Designing an antibody Fv against YcgR

The target was YcgR from Caldanaerobius, a c-di-GMP-binding flagellar brake protein with PilZNR and PilZ domains.

Target sequence: MDLTVGERLEISFEGNTYISQVQDVYDDGRYIISVPISRGYTVFIPLGERLKVRFFRPNGIYEFEAVLDSREKKENVEGLAIRKSGSIIRIQRRAYYRFQTVMDIKYKKNDDEDYRYGIIKDISGGGMRVVVDTALEPDDIIDILLPLGKDELNLKGKVIRSNKLDNGIELGICFINIDKWDREKIIKFIFENQRKRITKG

Starting heavy and light variable domains: VH: EVKLLESGPGLVQPSQTLSLTCTVSGFSLTIFTVSWVRQPPGKGLEWIAAIYAGGRKLYNSALKSRLSINRDTSKSQVFLKMNSLQTEDTAIYFCTRSPPLGPLDYWGPGTMVTVSS VL: DIQMTQSPPSLSASLGDKVTITCQASQDILELLAWYQQKPGKAPRQLIRYASELELGTPSRFSGSGSGRDFSFSISNVASEDIASYYCLQTDSKPTFGAGTKLEIK

Co-folded model of the target and the binder:
């Protein structure tokens, strides 16, 4: 189980947790990670310090201990060289990671003839949060057309939550009876887009 | 093919009521939102009202007390009324479409409304 | 209501330059921001939606980026047909436009 360049990490040090990212992977097994920033300042970590490193996969959250070997500078980018010092363990079996994104969605109730539009605000392998302009109630079943890059998935969902907003209605939707291949496409889409965006947060 | 076309009185006097009509084709008012946006001469764009596919209405907060938006879905028309006109209401008025809660994707050519004595 | 602060209010560029326009939202709007071009005497045209997605027919020299509160719009290799006013629009709530940026070619 190897980390790849661009993966988001959580680094725990002296009771605090910081965000970092894999910058490089060396042949000797060390990882170069970005220097964490907290409240606008870089976080100082002493050489030889023990860290807990968390990383995320579609099937869970994983953690290992590491040691800070050196501070590195590559092409004017500062980084930290860390070496794994313990076994990788799974600390949580997640149902699904939620990815914040803005995407179009089309949906309809079974008896409707025309699809309506909504805006996705987050998505996971198990469901999504959407904003719509037409009320749906908890337990309503809808047909969903979900665009994933060049693909379009045909899914069914159940409304589990409905909350009014100033400009619309926010729905929590759970996918029902989803094919494992469709679920894997969603999870793969999330993983690829999380890495591409390299977003703060 | 999606089209929107504004029609209105052109010249109106202060204190009168403005009535504008947006006639649409190529899409259903029960699926897409229609908004009104105005632009005073030499100034920027100001969103003023919308009617959503489900019939929900939304107004610019500063203008809300003077505005009314309605529609006739069978005639593919959206109507805007603005009461108590002042010279500052002189602008080009556009109607424009969006997917619900989405960005404005198709625009009419606009209609000039001049408020003058 | 969400306020959009757009900068600069005007810009003068030479042909072939790269120009950048910014919009800042008063609160987090995710990527619910679009960019519009308005040529003199014409209706606005949508160039970009969802912060970075080019609309069909938008030349690739236009680009957008950003998320949350801070957004940028760039034109690389500015051409004479790019003389226009440019506006951002947020749609996370009641729609609000930025004040606009007038681009001129010197």
């Amino acid at each position: 189980m190897d980390l790849t360049v661009g993966e988001r990490l959580e680094i725990s040090f002296e009771g605090n947790t910081y965000i970092s990212q894999v910058q490089d992977v060396y042949d000797d097994g060390r990882y170069i990670i970005s220097v964490p920033i907290s409240r606008g300042y870089t976080v100082f970590i002493p050489l030889g310090e023990r860290l807990k490193v968390r990383f995320f996969r579609p099937n869970g959250i994983y953690e290992f201990e590491a040691v800070l070997d050196s501070r590195e500078k590559k092409e004017n980018v500062e980084g930290l060289a860390i070496r794994k010092s313990g076994s990788i363990i799974r600390i949580q079996r997640r149902a699904y990671y939620r990815f914040q994104t803005v995407m179009d969605i089309k949906y309809k109730k079974n008896d409707d003839e025309d699809y309506r539009y909504g805006i996705i605000k987050d998505i996971s392998g198990g469901g999504m949060r959407v904003v719509v302009d037409t009320a749906l109630e908890p337990d309503d079943i809808i047909d969903i057309l979900l665009p994933l890059g060049k693909d379009e998935l045909n899914l069914k969902g159940k409304v589990i939550r409905s909350n009014k907003l100033d400009n619309g209605i926010e729905l929590g939707i759970c996918f029902i009876n989803i094919d494992k291949w469709d679920r894997e496409k969603i999870i793969k889409f999330i993983f690829e887009n999380q890495r591409k965006r390299i977003t703060k947060g | 093919e999606v089209k929107l076309l504004e029609s209105g009185p052109g010249l109106v006097q202060p204190s009168q009521t403005l009535s504008l009509t947006c006639t649409v084709s190529g899409f259903s008012l029960t699926i897409f939102t229609v908004s009104w946006v105005r632009q005073p001469p030499g100034k920027g764009l100001e969103w003023i009202a919308a009617i959503y596919a489900g019939g929900r209405k939304l107004y610019n907060s500063a203008l809300k007390s003077r505005l009314s938006i309605n529609r006739d879905t069978s005639k593919s028309q959206v109507f805007l009324k603005m009461n108590s006109l002042q010279t500052e209401d002189t602008a080009i008025y556009f109607c424009t479409r969006s997917p619900p809660l989405g960005p404005l994707d198709y625009w009419g050519p606009g209609t000039m409304v001049t408020v003058s004595s | 209501d969400i306020q959009m602060t757009q900068s600069p209010p005007s810009l003068s560029a030479s042909l072939g330059d790269k120009v950048t326009i910014t919009c800042q939202a008063s609160q987090d709007i995710l990527e619910l921001l679009a960019w519009y071009q308005q040529k003199p005497g014409k209706a606005p045209r949508q160039l970009i939606r969802y912060a970075s997605e080019l609309e069909l027919g938008t030349p690739s020299r236009f680009s957008g980026s950003g998320s949350g509160r801070d957004f940028s719009f760039s034109i690389s290799n500015v051409a004479s047909e790019d003389i226009a006013s440019y506006y951002c629009l947020q749609t996370d709530s009641k729609p609000t436009f930025g004040a606009g940026t007038k681009l001129e070619i010197k």

The site was a stretch of strands carrying V102, Y117, I119 and V131, bordered by the charged D104, K121 and D133 and by a loop containing N167. Numbering is sequential along each chain and follows no antibody scheme. Binder residues are marked heavy or light, and unmarked residues belong to the target.

Each candidate was made from the best design so far, called the parent, and compared with it. All structures and outcomes here were predicted by a structural model and remain unverified by experiment.

Candidate 1. Heavy Y52L and heavy A53S changed two CDR-H2 residues at target D133: the tyrosine had rested against it, and the alanine backbone had hydrogen-bonded to it. The model said the pair strengthened the interface, and both were carried forward. These contacts survived, the serine added a hydrogen bond to D133, and heavy R56 shifted its backbone partners from N167 toward L165 and G168. The extra bond may have helped, but neither substitution was tested alone.

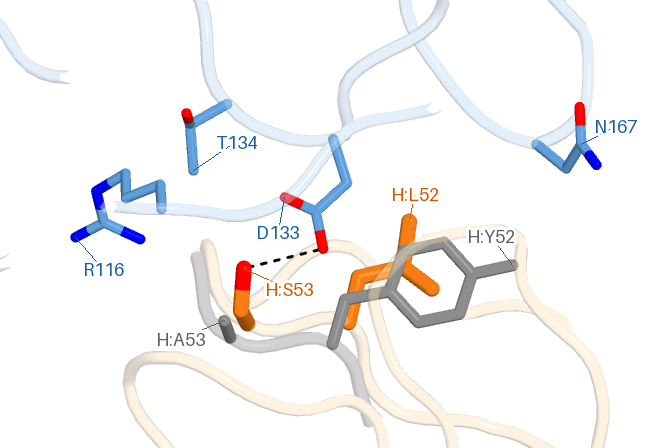
Heavy A53S and Y52L near target D133 and T134, with old side chains in gray, new ones in orange and target residues in blue. The close-ups each come from a single predicted structure, whose polar contacts are dashed; a bond that most other predictions lack is treated as absent in the text.

Candidate 2. Light Y50M replaced a CDR-L2 tyrosine that lay against target V102, D104 and I119 and hydrogen-bonded to D104. The complex was predicted to hold together far less tightly than the parent's, so the tyrosine stayed. Of those partners, methionine kept only V102. A flexible thioether probably could not replace a broad ring whose hydroxyl also satisfied a carboxylate.

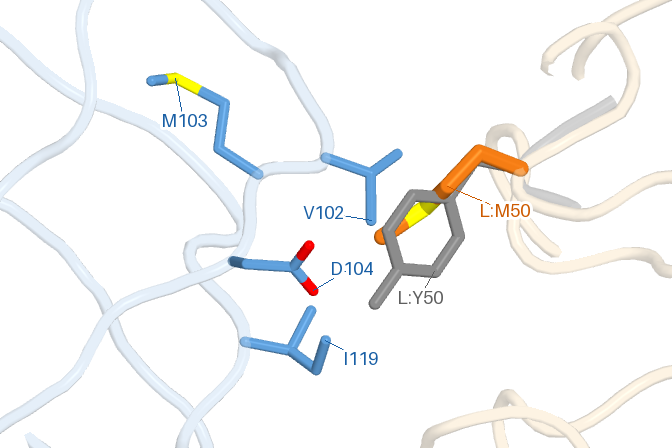
Light Y50M beside target V102, D104 and I119.

Candidate 3. Heavy L101Q, light L30N and light Y50R came together. Heavy L101, in CDR-H3, had touched target V131, V132, N167 and G168; light L30 had met V102 and K121; and light Y50 had bridged V102, D104 and I119. The variant was expected to bind far more weakly than the parent and was dropped. The model could not place it reliably, so no new contacts could be read. Putting polar groups on three largely hydrophobic contacts was a plausible cause.

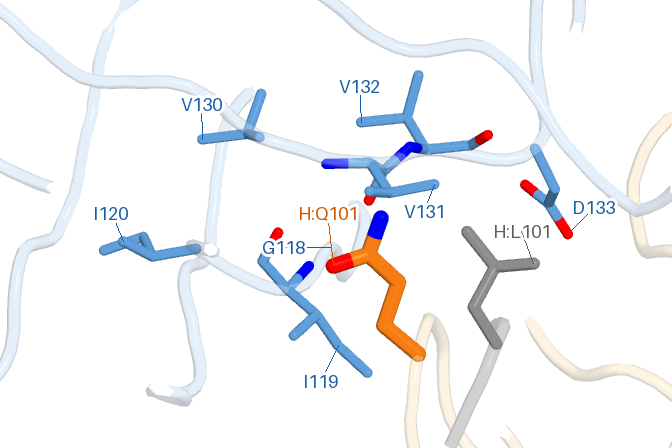
Heavy L101Q, with the variant laid onto the parent's pose, near target I119, V131 and V132.

Candidate 4. Heavy T33R replaced a CDR-H1 threonine that only grazed target D133. With it, the binder appeared in the model to bind more tightly, and it became the parent. The arginine lay along D133, formed a salt bridge with it, and hydrogen-bonded to both the backbone and side chain of N167. Its length and positive charge probably let it engage groups that threonine could hardly reach.

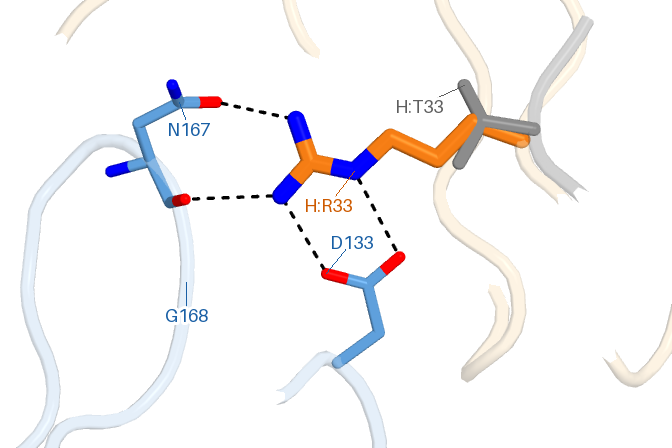
Heavy T33R with target D133, N167 and G168.

Candidate 5. Heavy P100L, heavy L101R and light L30W altered CDR-H3 and CDR-L1. The proline had contacted target Y117, V132 and D133; the heavy leucine I119, V131 and N167; and the light leucine Q100, V102 and K121. The model said the set greatly weakened the interface, and the parent stood. Heavy L100 gained G118 and I119 but left Y117, light W30 lost V102, and heavy R101 lost I119 and sat near K121. Repulsion between those two positive side chains may have contributed.

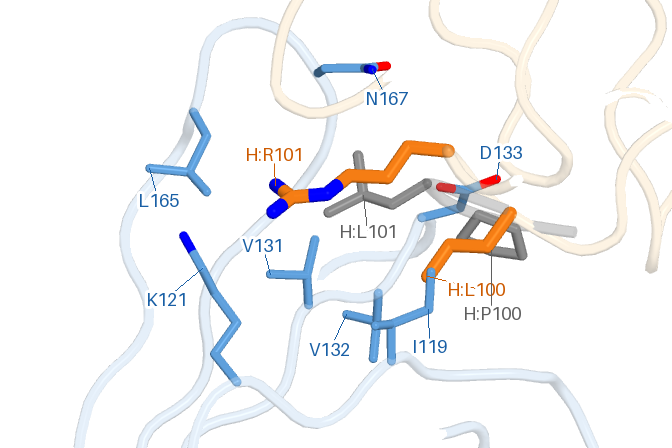
Heavy P100L and L101R near target I119, K121 and V131, with the parent laid onto the new pose.

Candidate 6. Heavy S53A, heavy L101F and light S93G were combined. The heavy serine had hydrogen-bonded to target D133, the leucine had touched I119, V131 and N167, and the light serine's backbone had bonded to N167. The complex was computed to be tighter than the parent's, and all three were kept. Phenylalanine additionally reached V132 and G168, while alanine and glycine preserved the backbone bonds, and light D92 regained one to N167. The ring may have filled the hydrophobic patch better, though its share was not isolated. The heavy serine's hydroxyl seemed dispensable here.

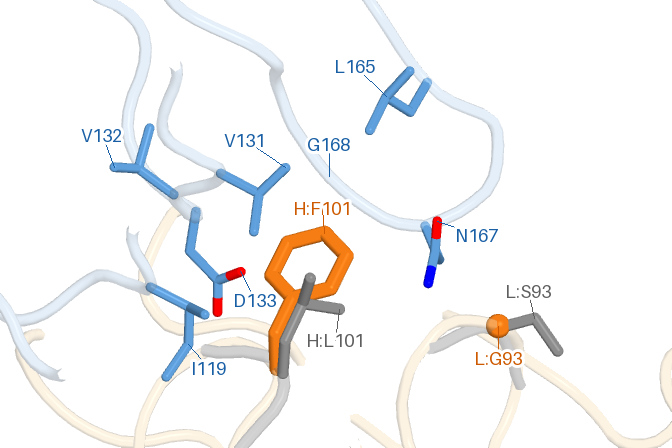
Heavy L101F and light S93G with target I119, V131, V132 and N167.

Candidate 7. Heavy A53N, heavy P100Y and light L30Y replaced, respectively, contacts with target D133; with Y117, V132 and D133; and with V102 and K121. Predicted binding was far weaker than the parent's, and none was kept. Asparagine bonded to T134 and heavy Y100 to D104, but the latter left V132 and D133, light Y30 lost V102, and heavy R33 no longer nestled against D133. The larger side chains seemingly cost more in fit than their hydrogen bonds repaid.

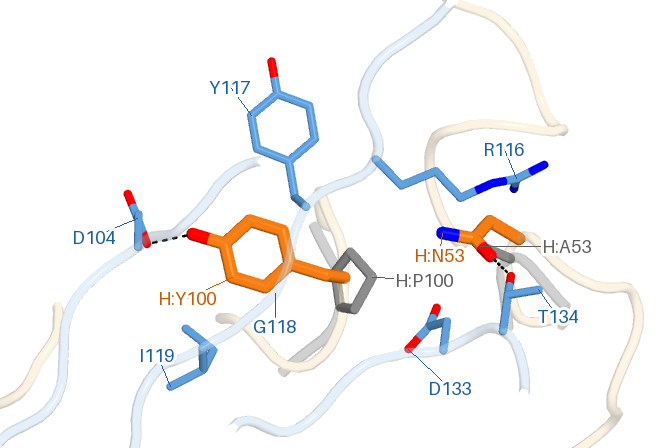
Heavy P100Y and A53N with target D104, Y117, D133 and T134.

Candidate 8. Light L32D changed a CDR-L1 leucine that leaned on target V102. With it, the modelled binder held the target far less tightly, so leucine remained. Aspartate still touched V102 and gained a salt bridge to K121, while light L30 lost its contact with that lysine. Stripping water from a carboxylate beside a hydrophobic surface probably cost more than the salt bridge returned.

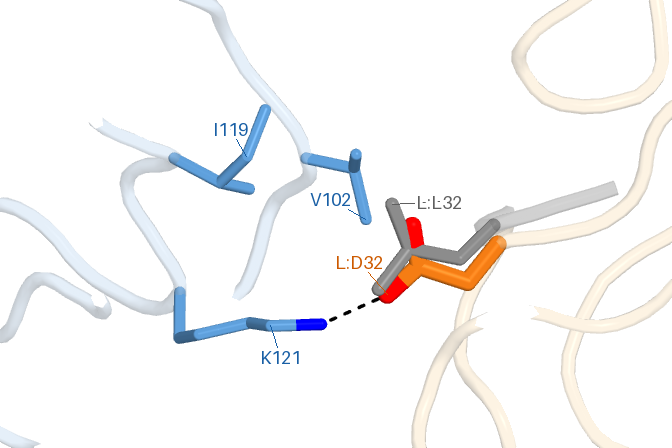
Light L32D beside target V102, I119 and K121.

Candidate 9. Heavy L52Y, heavy P100N and heavy F101R were tried together. The leucine had touched target D133, the proline Y117, V132 and D133, and the phenylalanine I119, V131, V132, N167 and G168. The model said the interface was much weakened, and the parent was retained. Tyrosine added a bond to the G168 backbone, but asparagine touched only I119, and arginine kept just V131 and N167 while approaching K121. As in candidate 5, lost hydrophobic contact and like-charge repulsion were plausible causes.

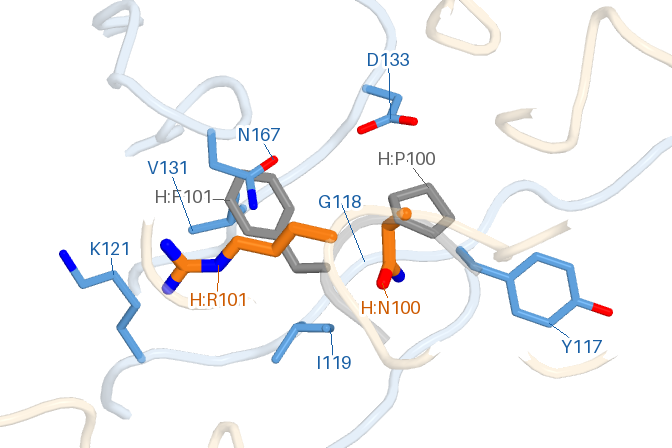
Heavy F101R and P100N with target Y117, I119, K121 and V131.

Candidate 10. Light K94H replaced a CDR-L3 lysine that merely brushed target N167. The complex was predicted to be about as tight as the parent's, and the substitution was not adopted. Histidine settled against D166, a peripheral contact that apparently added little.

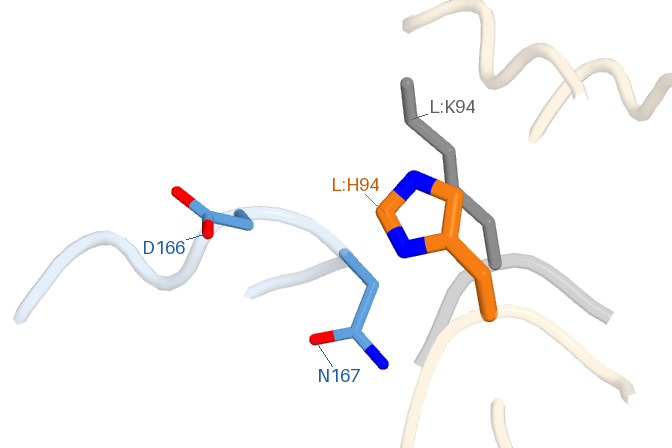
Light K94H next to target D166 and N167.

Candidate 11. Heavy R33H and light L32V changed the arginine that engaged target D133 and the N167 backbone, and the leucine beside V102. The variant was expected to show far weaker binding than the parent and was set aside. No dependable binding geometry emerged, so contacts could not explain the result. Histidine, shorter and mostly neutral, would presumably struggle to keep the salt bridge, and valine might reach V102 less well.

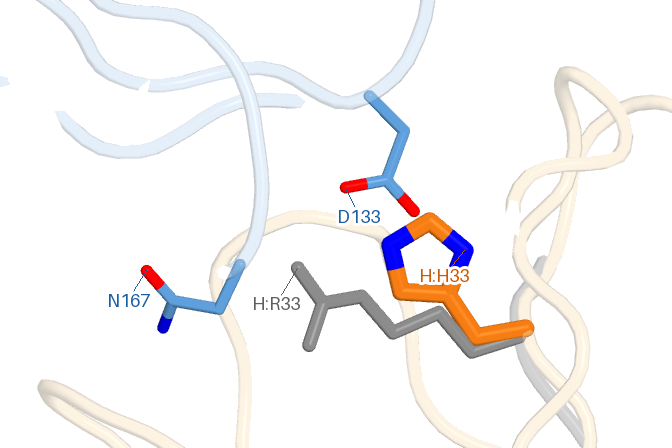
Heavy R33H near target D133 and N167, with the variant laid onto the parent's pose.

Candidate 12. Heavy P100F and light Y50T replaced the proline on target Y117, V132 and D133 and the tyrosine on V102, D104 and I119. With both, the binder appeared far weaker in the model, and the parent stood. Phenylalanine spread onto G118, I119 and V131, but threonine kept only V102, and heavy R33 lost its bond to the N167 backbone. Losing the tyrosine could have sufficed, as in candidate 2, although the bulkier CDR-H3 may also have hurt.

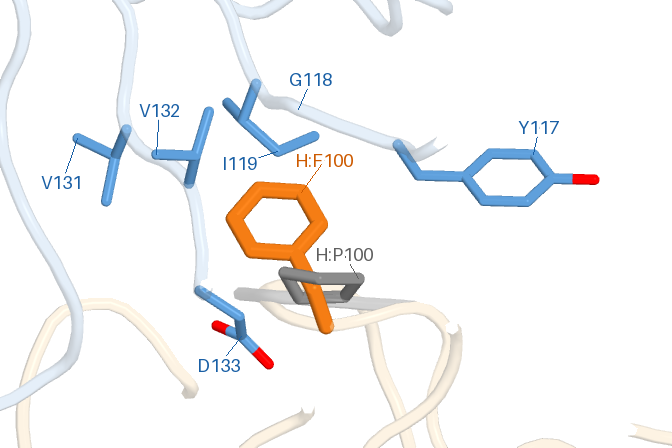
Heavy P100F with target Y117, I119, V131 and D133.

Candidate 13. Heavy L52I, heavy L58P and light L32F replaced leucines touching target D133, N167 and V102, respectively. The model said they weakened the interface severely, and all were discarded. Isoleucine kept D133, proline only skimmed D166 and N167, and phenylalanine added I119, K121 and V131, while light D92 lost its backbone bond to N167. Proline may have strained CDR-H2, or the ring may have crowded its neighbours.

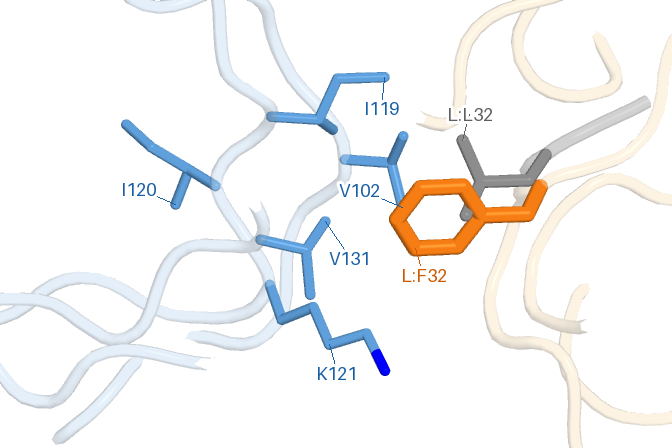
Light L32F with target V102, I119, K121 and V131.

Candidate 14. Heavy F101L and light E31Q changed the ring covering target I119, V131, V132, N167 and G168, and a glutamate that touched V102 and paired with R197. The computed complex was about as tight as that of the parent, which stayed in place. Leucine gave up V132 and G168, and glutamine exchanged the salt bridge for a hydrogen bond to the V102 backbone. Either both effects were small or they offset each other.

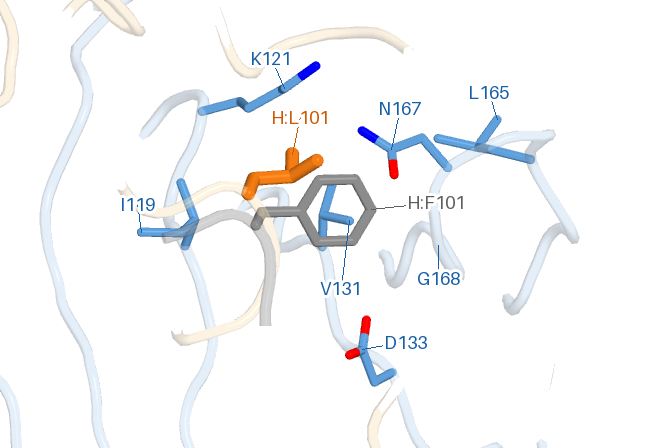
Heavy F101L with target I119, V131, N167 and G168.

Candidate 15. Heavy G54S, light T91V and light G93N were combined. The heavy glycine had scarcely met target D133 and T134, the threonine had grazed N167, and the light glycine's backbone had bonded to N167. Predicted binding was on par with the parent, and none was adopted. Serine remained marginal, valine made no lasting contact, and asparagine lost the backbone bond. These positions probably bore little of the load.

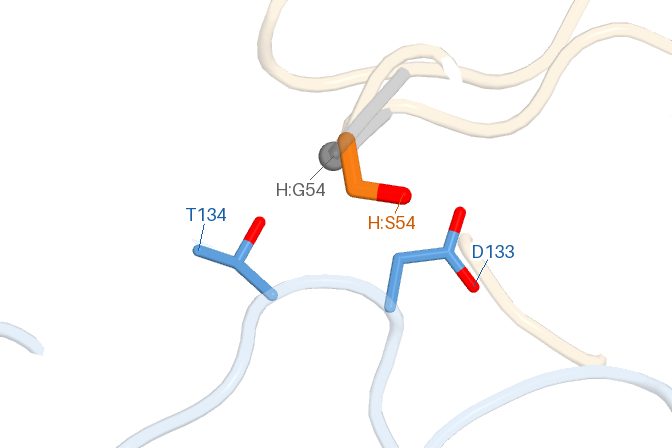
Heavy G54S near target D133 and T134.

The best design overall was candidate 6, predicted to bind far better than the start. It carried heavy T33R, heavy Y52L, heavy L101F and light S93G, with heavy position 53 back at alanine.

Final sequence: VH: EVKLLESGPGLVQPSQTLSLTCTVSGFSLTIFRVSWVRQPPGKGLEWIAAILAGGRKLYNSALKSRLSINRDTSKSQVFLKMNSLQTEDTAIYFCTRSPPFGPLDYWGPGTMVTVSS VL: DIQMTQSPPSLSASLGDKVTITCQASQDILELLAWYQQKPGKAPRQLIRYASELELGTPSRFSGSGSGRDFSFSISNVASEDIASYYCLQTDGKPTFGAGTKLEIK

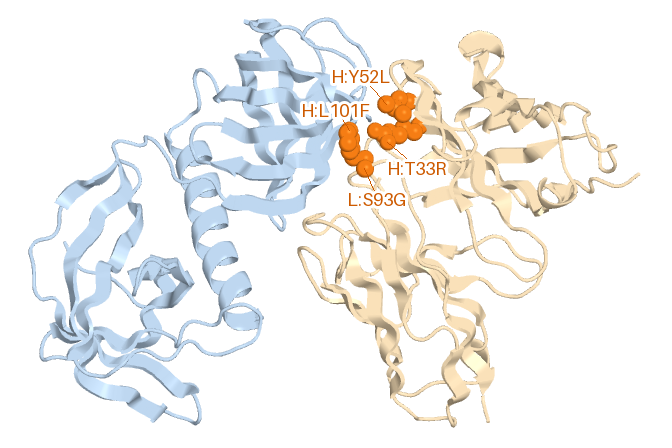
The final complex, with the target in pale blue, the binder in pale orange and side chains that differ from the start as orange spheres.

The predictions favored a hydrophobic centre with well-placed polar partners around it. Heavy 101 suited phenylalanine or leucine over target I119 and V131, next to the compact heavy P100 on Y117 and V132, while light L30 and light L32 covered V102. Single substitutions gave the clearest support for a long, positive arginine at heavy 33 facing D133 and N167, a tyrosine at light 50 facing D104, and leucine over aspartate at light 32. Small residues at heavy 53 sat well against D133, and light 91, 93 and 94 tolerated the changes tried.

The predictions disfavored charge on the hydrophobic patch, including arginine at heavy 101 near K121. Every candidate replacing heavy P100 or light L30 also fared far worse, although those substitutions, like that arginine, always came with others. New contacts, even a salt bridge, did not reliably improve predicted binding when they disturbed the existing fit.